Target, a DUF3223 domain-containing protein from Betaproteobacteria: MGRAISITLGAHLFKIKYDLIRFIREVVDRYQVGDYLNAEDTRFCMTLFESHSNYPDKLAPGVARIQLLIQEKGSRGFQIHKLDGTSGNISWTDCVNNRE

Starting nanobody, numbered sequentially along the chain: EVQLVESGGGLVQAGDSLRLSCTASGRISSSYPMAWFRQAPGKEREFVSVIYPSLGSTDYADSVRGRFSISADSAKNTVYLQMNSLKPEDTAVYYCAVIGLYIESLEDALSNVRHWGQGTQVTVSS

This is the structural model for those sequences.
Amino acid sequence: MGRAISITLGAHLFKIKYDLIRFIREVVDRYQVGDYLNAEDTRFCMTLFESHSNYPDKLAPGVARIQLLIQEKGSRGFQIHKLDGTSGNISWTDCVNNRE
Amino acid sequence: EVQLVESGGGLVQAGDSLRLSCTASGRISSSYPMAWFRQAPGKEREFVSVIYPSLGSTDYADSVRGRFSISADSAKNTVYLQMNSLKPEDTAVYYCAVIGLYIESLEDALSNVRHWGQGTQVTVSS
């Protein structure tokens, strides 16, 4: 069993995983379904997504915008819109859990 | 660990051409854009050109558009900057860079650099 490990994402330092999860939920809560994230929140999410199990391929060839949408289970999540005109969802829970 | 090594700089006359090279010493995913920046004496570092290898697209600062051309050789992990019709105003240290997968605008690319090269001097005399 490991101990809590601090997590650094860009300029943000989180002393425990719960603090990161709370911060992500605060980002989500700033938006309504269908909204696009502002530039600051987009930059934060991009650092978080570096932990995704399929990084960097999941985000290639680059991200234009991130949109808040309803996921299959009714929770709010992120849709990435890519530079080639394609889009897809990305699990922030995967990003948090894949850090271990 | 990724290291970017620029080469091809030098002293040339106005109107001459130079070709800069940037070779990565570590593994860099072809998903990342690659760019050139430059810093003239007494000025801030500025964007010159970018290539998106997986899109096959390029872009340029207005001051070099039509004179400079960026290209890549993925097999050699190398990016090139062909600089034609050089002017004294092009005198600068030129830096190669790996850019993150999100850029608000090309003017903001500087804030999203993941890796910098050490730079190569280009001096254009009149």

All structures and binding changes described here are computed predictions rather than laboratory measurements.

## Variant 1: L101->F

The mutation L101->F in CDR3 reduces predicted binding relative to the starting design, which serves as the reference. The leucine rests against target Y55, L59 and G62, and its backbone hydrogen-bonds to that of target V63. The variant cannot be placed reliably on the target, so its contacts are unknown. A phenyl ring may be too bulky to fit while the backbones stay paired.

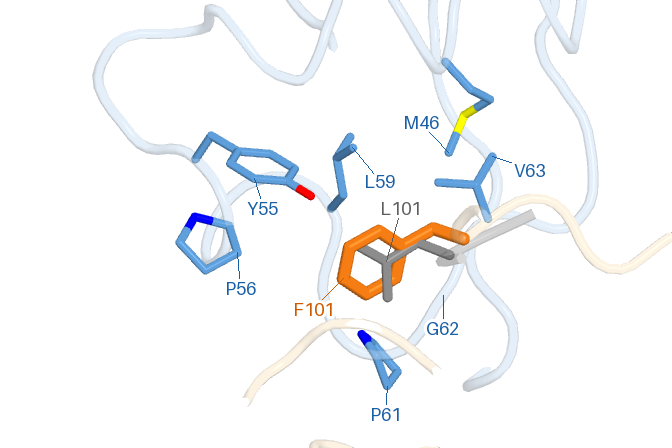
L101->F beside target Y55, L59, G62 and V63, with the old side chain gray, the new one orange and target residues blue. Here and below, any dashes link polar atoms that lie close in one sampled model; the text counts only contacts that most of the models share.

## Variant 2: S54->Y and E104->L

With S54->Y in CDR2 and E104->L in CDR3, predicted binding is greatly reduced. In the reference, binder S54 only grazes target P61, while binder E104 lies against target A39 and forms a salt bridge with R43. Leucine cannot keep that bridge, and tyrosine may crowd the proline, but no dependable structure emerges and either mutation could be responsible.

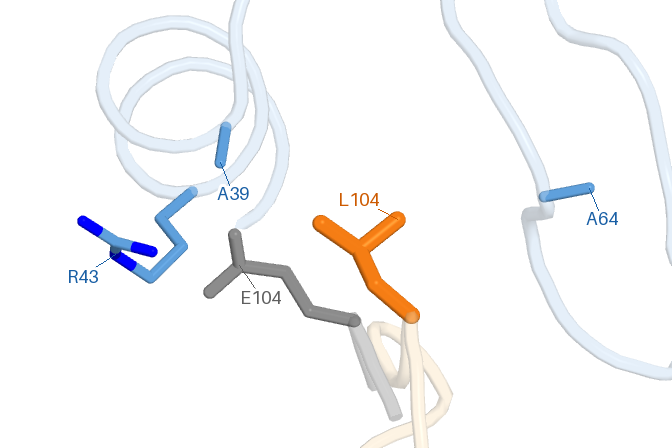
E104->L overlaid on the reference pose, near target A39, R43 and A64.

## Variant 3: R114->M

R114->M, in CDR3, leaves predicted binding reduced. The arginine forms a salt bridge with E50 on a target helix. Methionine is also long and flexible but has no charge, so losing this pairing is the likely cost, although the variant's position on the target is uncertain.

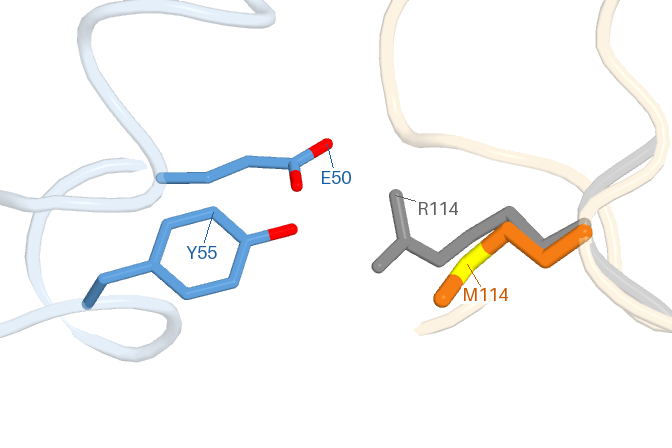
R114->M overlaid on the reference pose, with target E50 and Y55.

## Variant 4: Y102->P and E104->P

Two prolines enter CDR3, Y102->P and E104->P, and predicted binding is sharply reduced. Binder Y102 ordinarily covers T42, R43 and M46 on a target helix, next to the salt bridge made by binder E104. The mutations remove both ring and charge while restricting the loop's backbone. Any of these effects could matter, and there is no trustworthy complex to inspect.

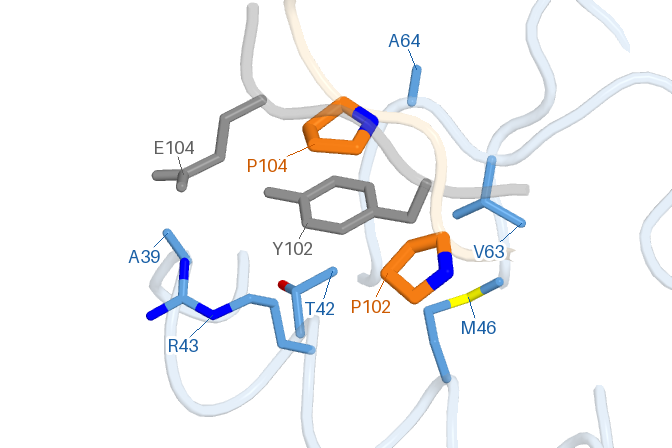
Y102->P and E104->P superimposed on the reference pose, by target A39, T42, R43 and M46.

## Variant 5: L101->Q and E104->I

Pairing L101->Q with E104->I strongly reduces predicted binding. Glutamine brings a polar amide to the spot where leucine meets target Y55 and L59, and isoleucine gives up the charge that pairs with target R43. The new contacts are unresolved. Burying an amide without hydrogen-bond partners is usually costly, though its share of this loss is unknown.

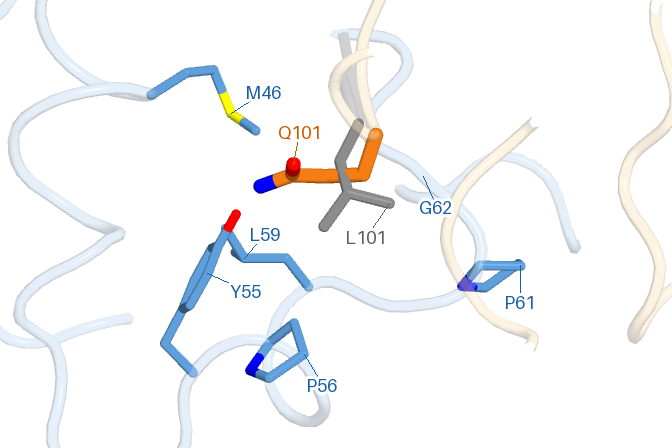
L101->Q superimposed on the reference pose, among target Y55, L59 and G62.

## Variant 6: L55->V and R114->L

For L55->V in CDR2 together with R114->L, predicted binding is reduced. Binder L55 sits against the target loop residues P61, L83 and D84, which the shorter valine may struggle to reach; the variant's placement is too uncertain to tell. As in variant 3, the charge facing target E50 is gone, and that alone might explain the result.

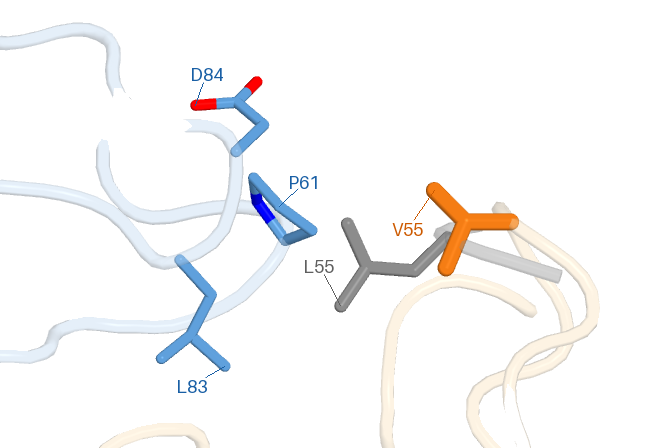
L55->V overlaid on the reference pose, facing target P61, L83 and D84.

## Variant 7: S31->A and E104->P

With S31->A in CDR1 and E104->P in CDR3, predicted binding is improved, and this variant becomes the reference. Binder residue 31 shifts its contact from target A60 to P56. The new proline gives up target A39 and the R43 salt bridge, and only brushes V63 and A64. Its neighbour, binder I103, gains a backbone hydrogen bond with target V63 and a contact with L83.

Proline may hold CDR3 in a shape suited to backbone pairing, though the alanine could also contribute. Since E104->P is accepted here, suspicion for variant 4 falls mainly on Y102->P.

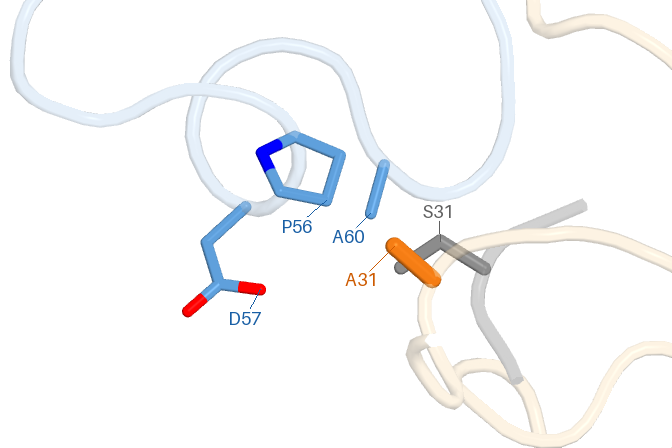
S31->A next to target P56, D57 and A60.

## Variant 8: L101->I and I103->V

The conservative CDR3 mutations L101->I and I103->V greatly reduce predicted binding. In the reference, both residues hydrogen-bond to the backbone of target V63, with the leucine touching target Y55, P56, L59 and G62 and the isoleucine touching L83. No reliable arrangement is found for the variant. Both positions remain hydrophobic, which suggests that branching or length matters at one or both.

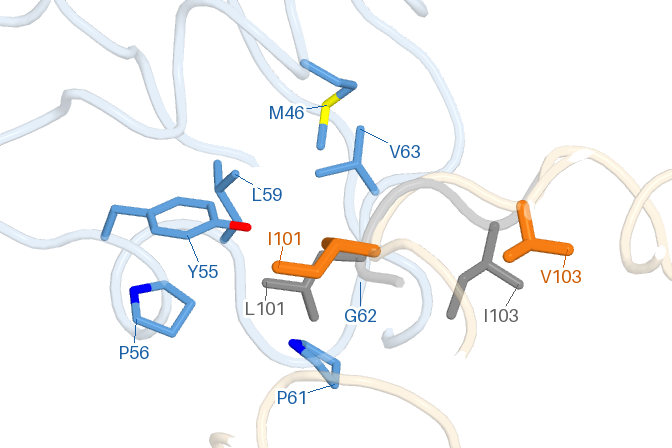
L101->I and I103->V with target Y55, P56, L59, G62 and V63.

## Variant 9: A31->Q

After A31->Q in CDR1, predicted binding is much reduced. The alanine's methyl group lies against P56 in a helical part of the target. Glutamine is longer than either alanine or the original serine and plausibly lacks room, although the modelling does not establish where it would go.

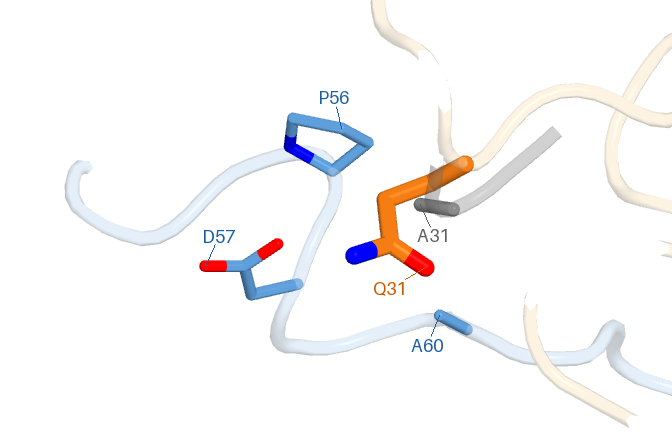
A31->Q near target P56, D57 and A60.

## Variant 10: L55->S

L55->S on its own reduces predicted binding by a wide margin. The binder's leucine contacts target P61 and D84 in the reference, whereas the serine variant has no well-defined pose. A small polar side chain probably cannot replace the nonpolar surface that CDR2 lays against these loops.

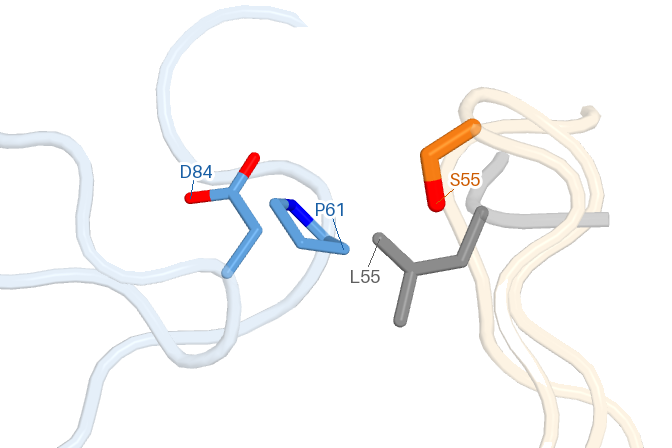
L55->S opposite target P61 and D84.

## Variant 11: Y32->H and L55->Y

When Y32->H in CDR1 is combined with L55->Y, predicted binding is greatly reduced. Binder Y32 leans on target Y55 and P56 and hydrogen-bonds to the former. Histidine offers a smaller, more polar ring there, while tyrosine at binder position 55 may be too large beside target P61 and D84. The new contacts are uncertain, and the two effects cannot be separated.

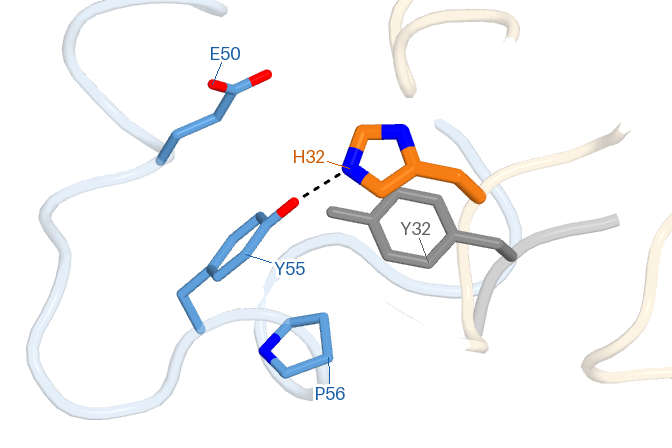
Y32->H alongside target E50, Y55 and P56.

## Variant 12: Y32->F

The mutation Y32->F improves predicted binding and is carried into the reference. Phenylalanine stays against target P56 but loses the hydrogen bond and packing with target Y55. Binder S29 also loses contact with target P56, and binder L101 with target Y55. These losses do not explain the gain. One possibility is that the hydroxyl costs more to remove from water than its hydrogen bond repays.

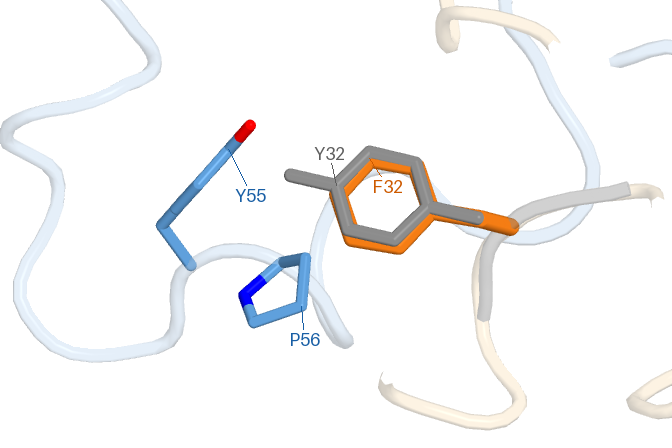
Y32->F beside target Y55 and P56.

## Variant 13: F32->K and Y102->T

F32->K and Y102->T replace two aromatic residues, and predicted binding is strongly reduced. The reference sets one ring against target P56 and the other across target T42, R43 and M46. The variant yields no credible complex. Flexible, charged lysine and short threonine are presumably poor substitutes for broad, flat surfaces, though neither is tested alone.

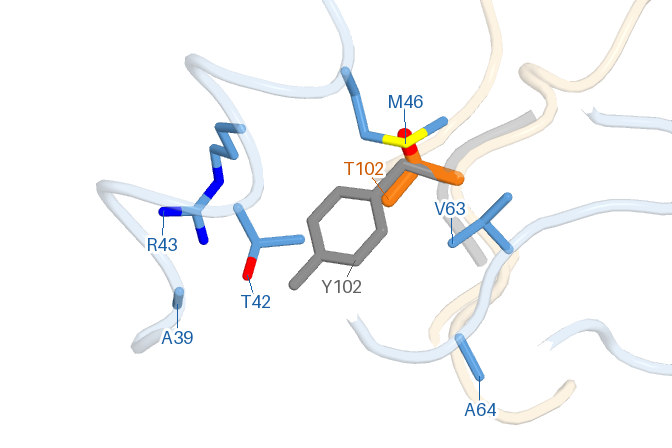
Y102->T overlaid on the reference pose, with target T42, R43 and M46.

## Variant 14: Y52->F and D108->E

Combining Y52->F in CDR2 with D108->E in CDR3 gives improved predicted binding, and both mutations join the reference. Phenylalanine touches target L83 just as tyrosine does. Binder D108 has no consistent partner on the target, whereas E108 forms a salt bridge with target R43, probably because its extra methylene supplies the reach. Binder F32 also gains contact with target Y55. Restoring an acidic partner for R43 is an appealing explanation, but the removal of the hydroxyl may help too.

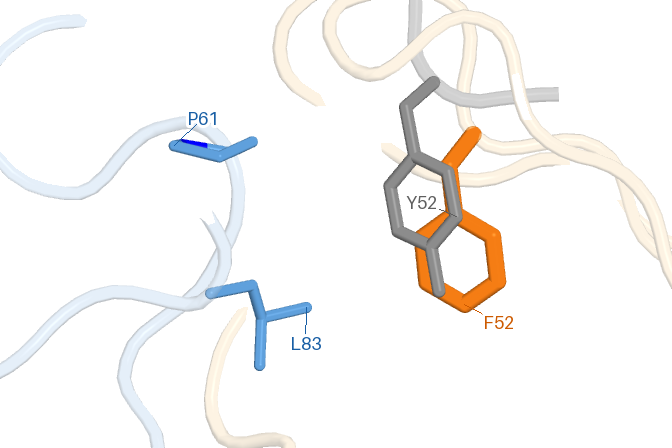
Y52->F near target P61 and L83.

## Variant 15: N112->E

With N112->E in CDR3, predicted binding is reduced. The asparagine makes no lasting contact with the target. The glutamate bridges to target R43, but binder E108 loses its own bridge to that residue. The exchange seems to add little attraction, and the two nearby acids may repel each other.

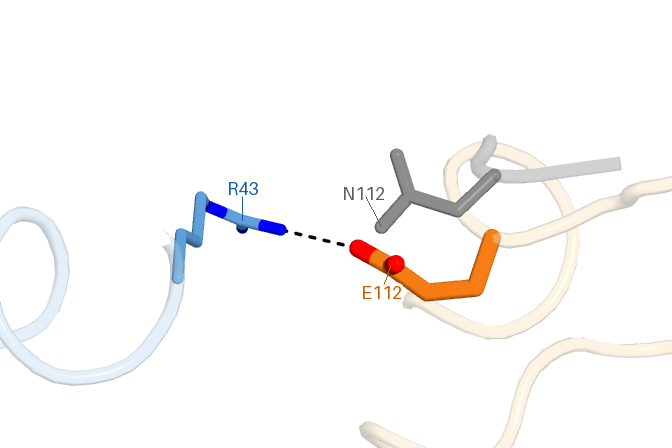
N112->E with target R43.

## Variant 16: L55->S and N112->E

Together, L55->S and N112->E greatly reduce predicted binding. Serine fails to maintain the leucine's contacts with target P61 and D84. Binder E112 again takes target R43 from binder E108, and binder L101 loses contact with target G62. The drop is larger than for N112->E alone, which agrees with variant 10 in pointing to a real packing role for the CDR2 leucine.

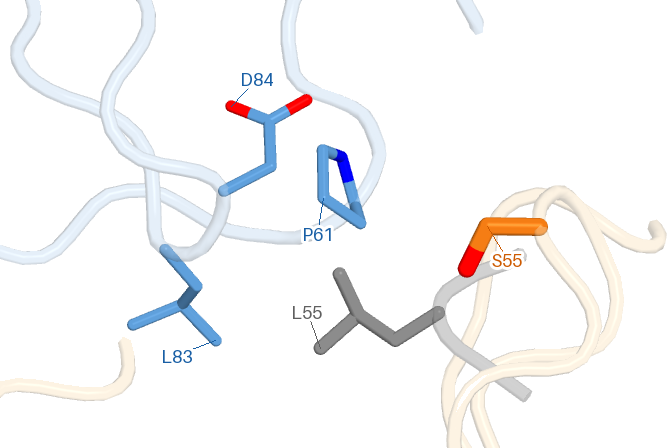
L55->S facing target P61, L83 and D84.

## The resulting design

The best design is variant 14, whose predicted binding is greatly improved over the start. It carries S31->A, Y32->F, Y52->F, E104->P and D108->E.

Its sequence: EVQLVESGGGLVQAGDSLRLSCTASGRISSAFPMAWFRQAPGKEREFVSVIFPSLGSTDYADSVRGRFSISADSAKNTVYLQMNSLKPEDTAVYYCAVIGLYIPSLEEALSNVRHWGQGTQVTVSS

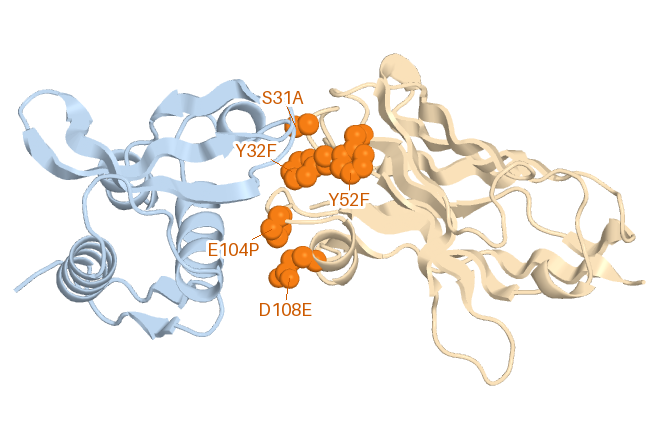
The whole final complex, with the target pale blue, the binder pale orange and side chains that differ from the start as orange spheres.

## What the target wants from a binder

The predictions favor a CDR3 that pairs its backbone with target V63 through binder L101 and I103. Leucine at 101 fits against target P56, L59 and G62, isoleucine at 103 meets target L83, and the aromatic binder Y102 covers target T42, R43 and M46. Proline at binder position 104 may support this arrangement.

Around that core, the preferred side chains are nonpolar: a small alanine at 31 by target P56 and A60, phenylalanine at 32 by target Y55 and P56, an aromatic ring at 52 by target L83, and leucine at 55 by target P61 and D84. Two charged binder residues complete the interface, E108 pairing with target R43, and R114 pairing with target E50 while hydrogen-bonding to target Y55.

The predictions disfavor phenylalanine at binder position 101, glutamine at 31, serine at 55, loss of the positive charge at 114 and a second acid competing for target R43. On the less direct evidence of paired mutations, they also argue against removing the rings at 32 and 102 or reshaping the aliphatic side chains at 101 and 103.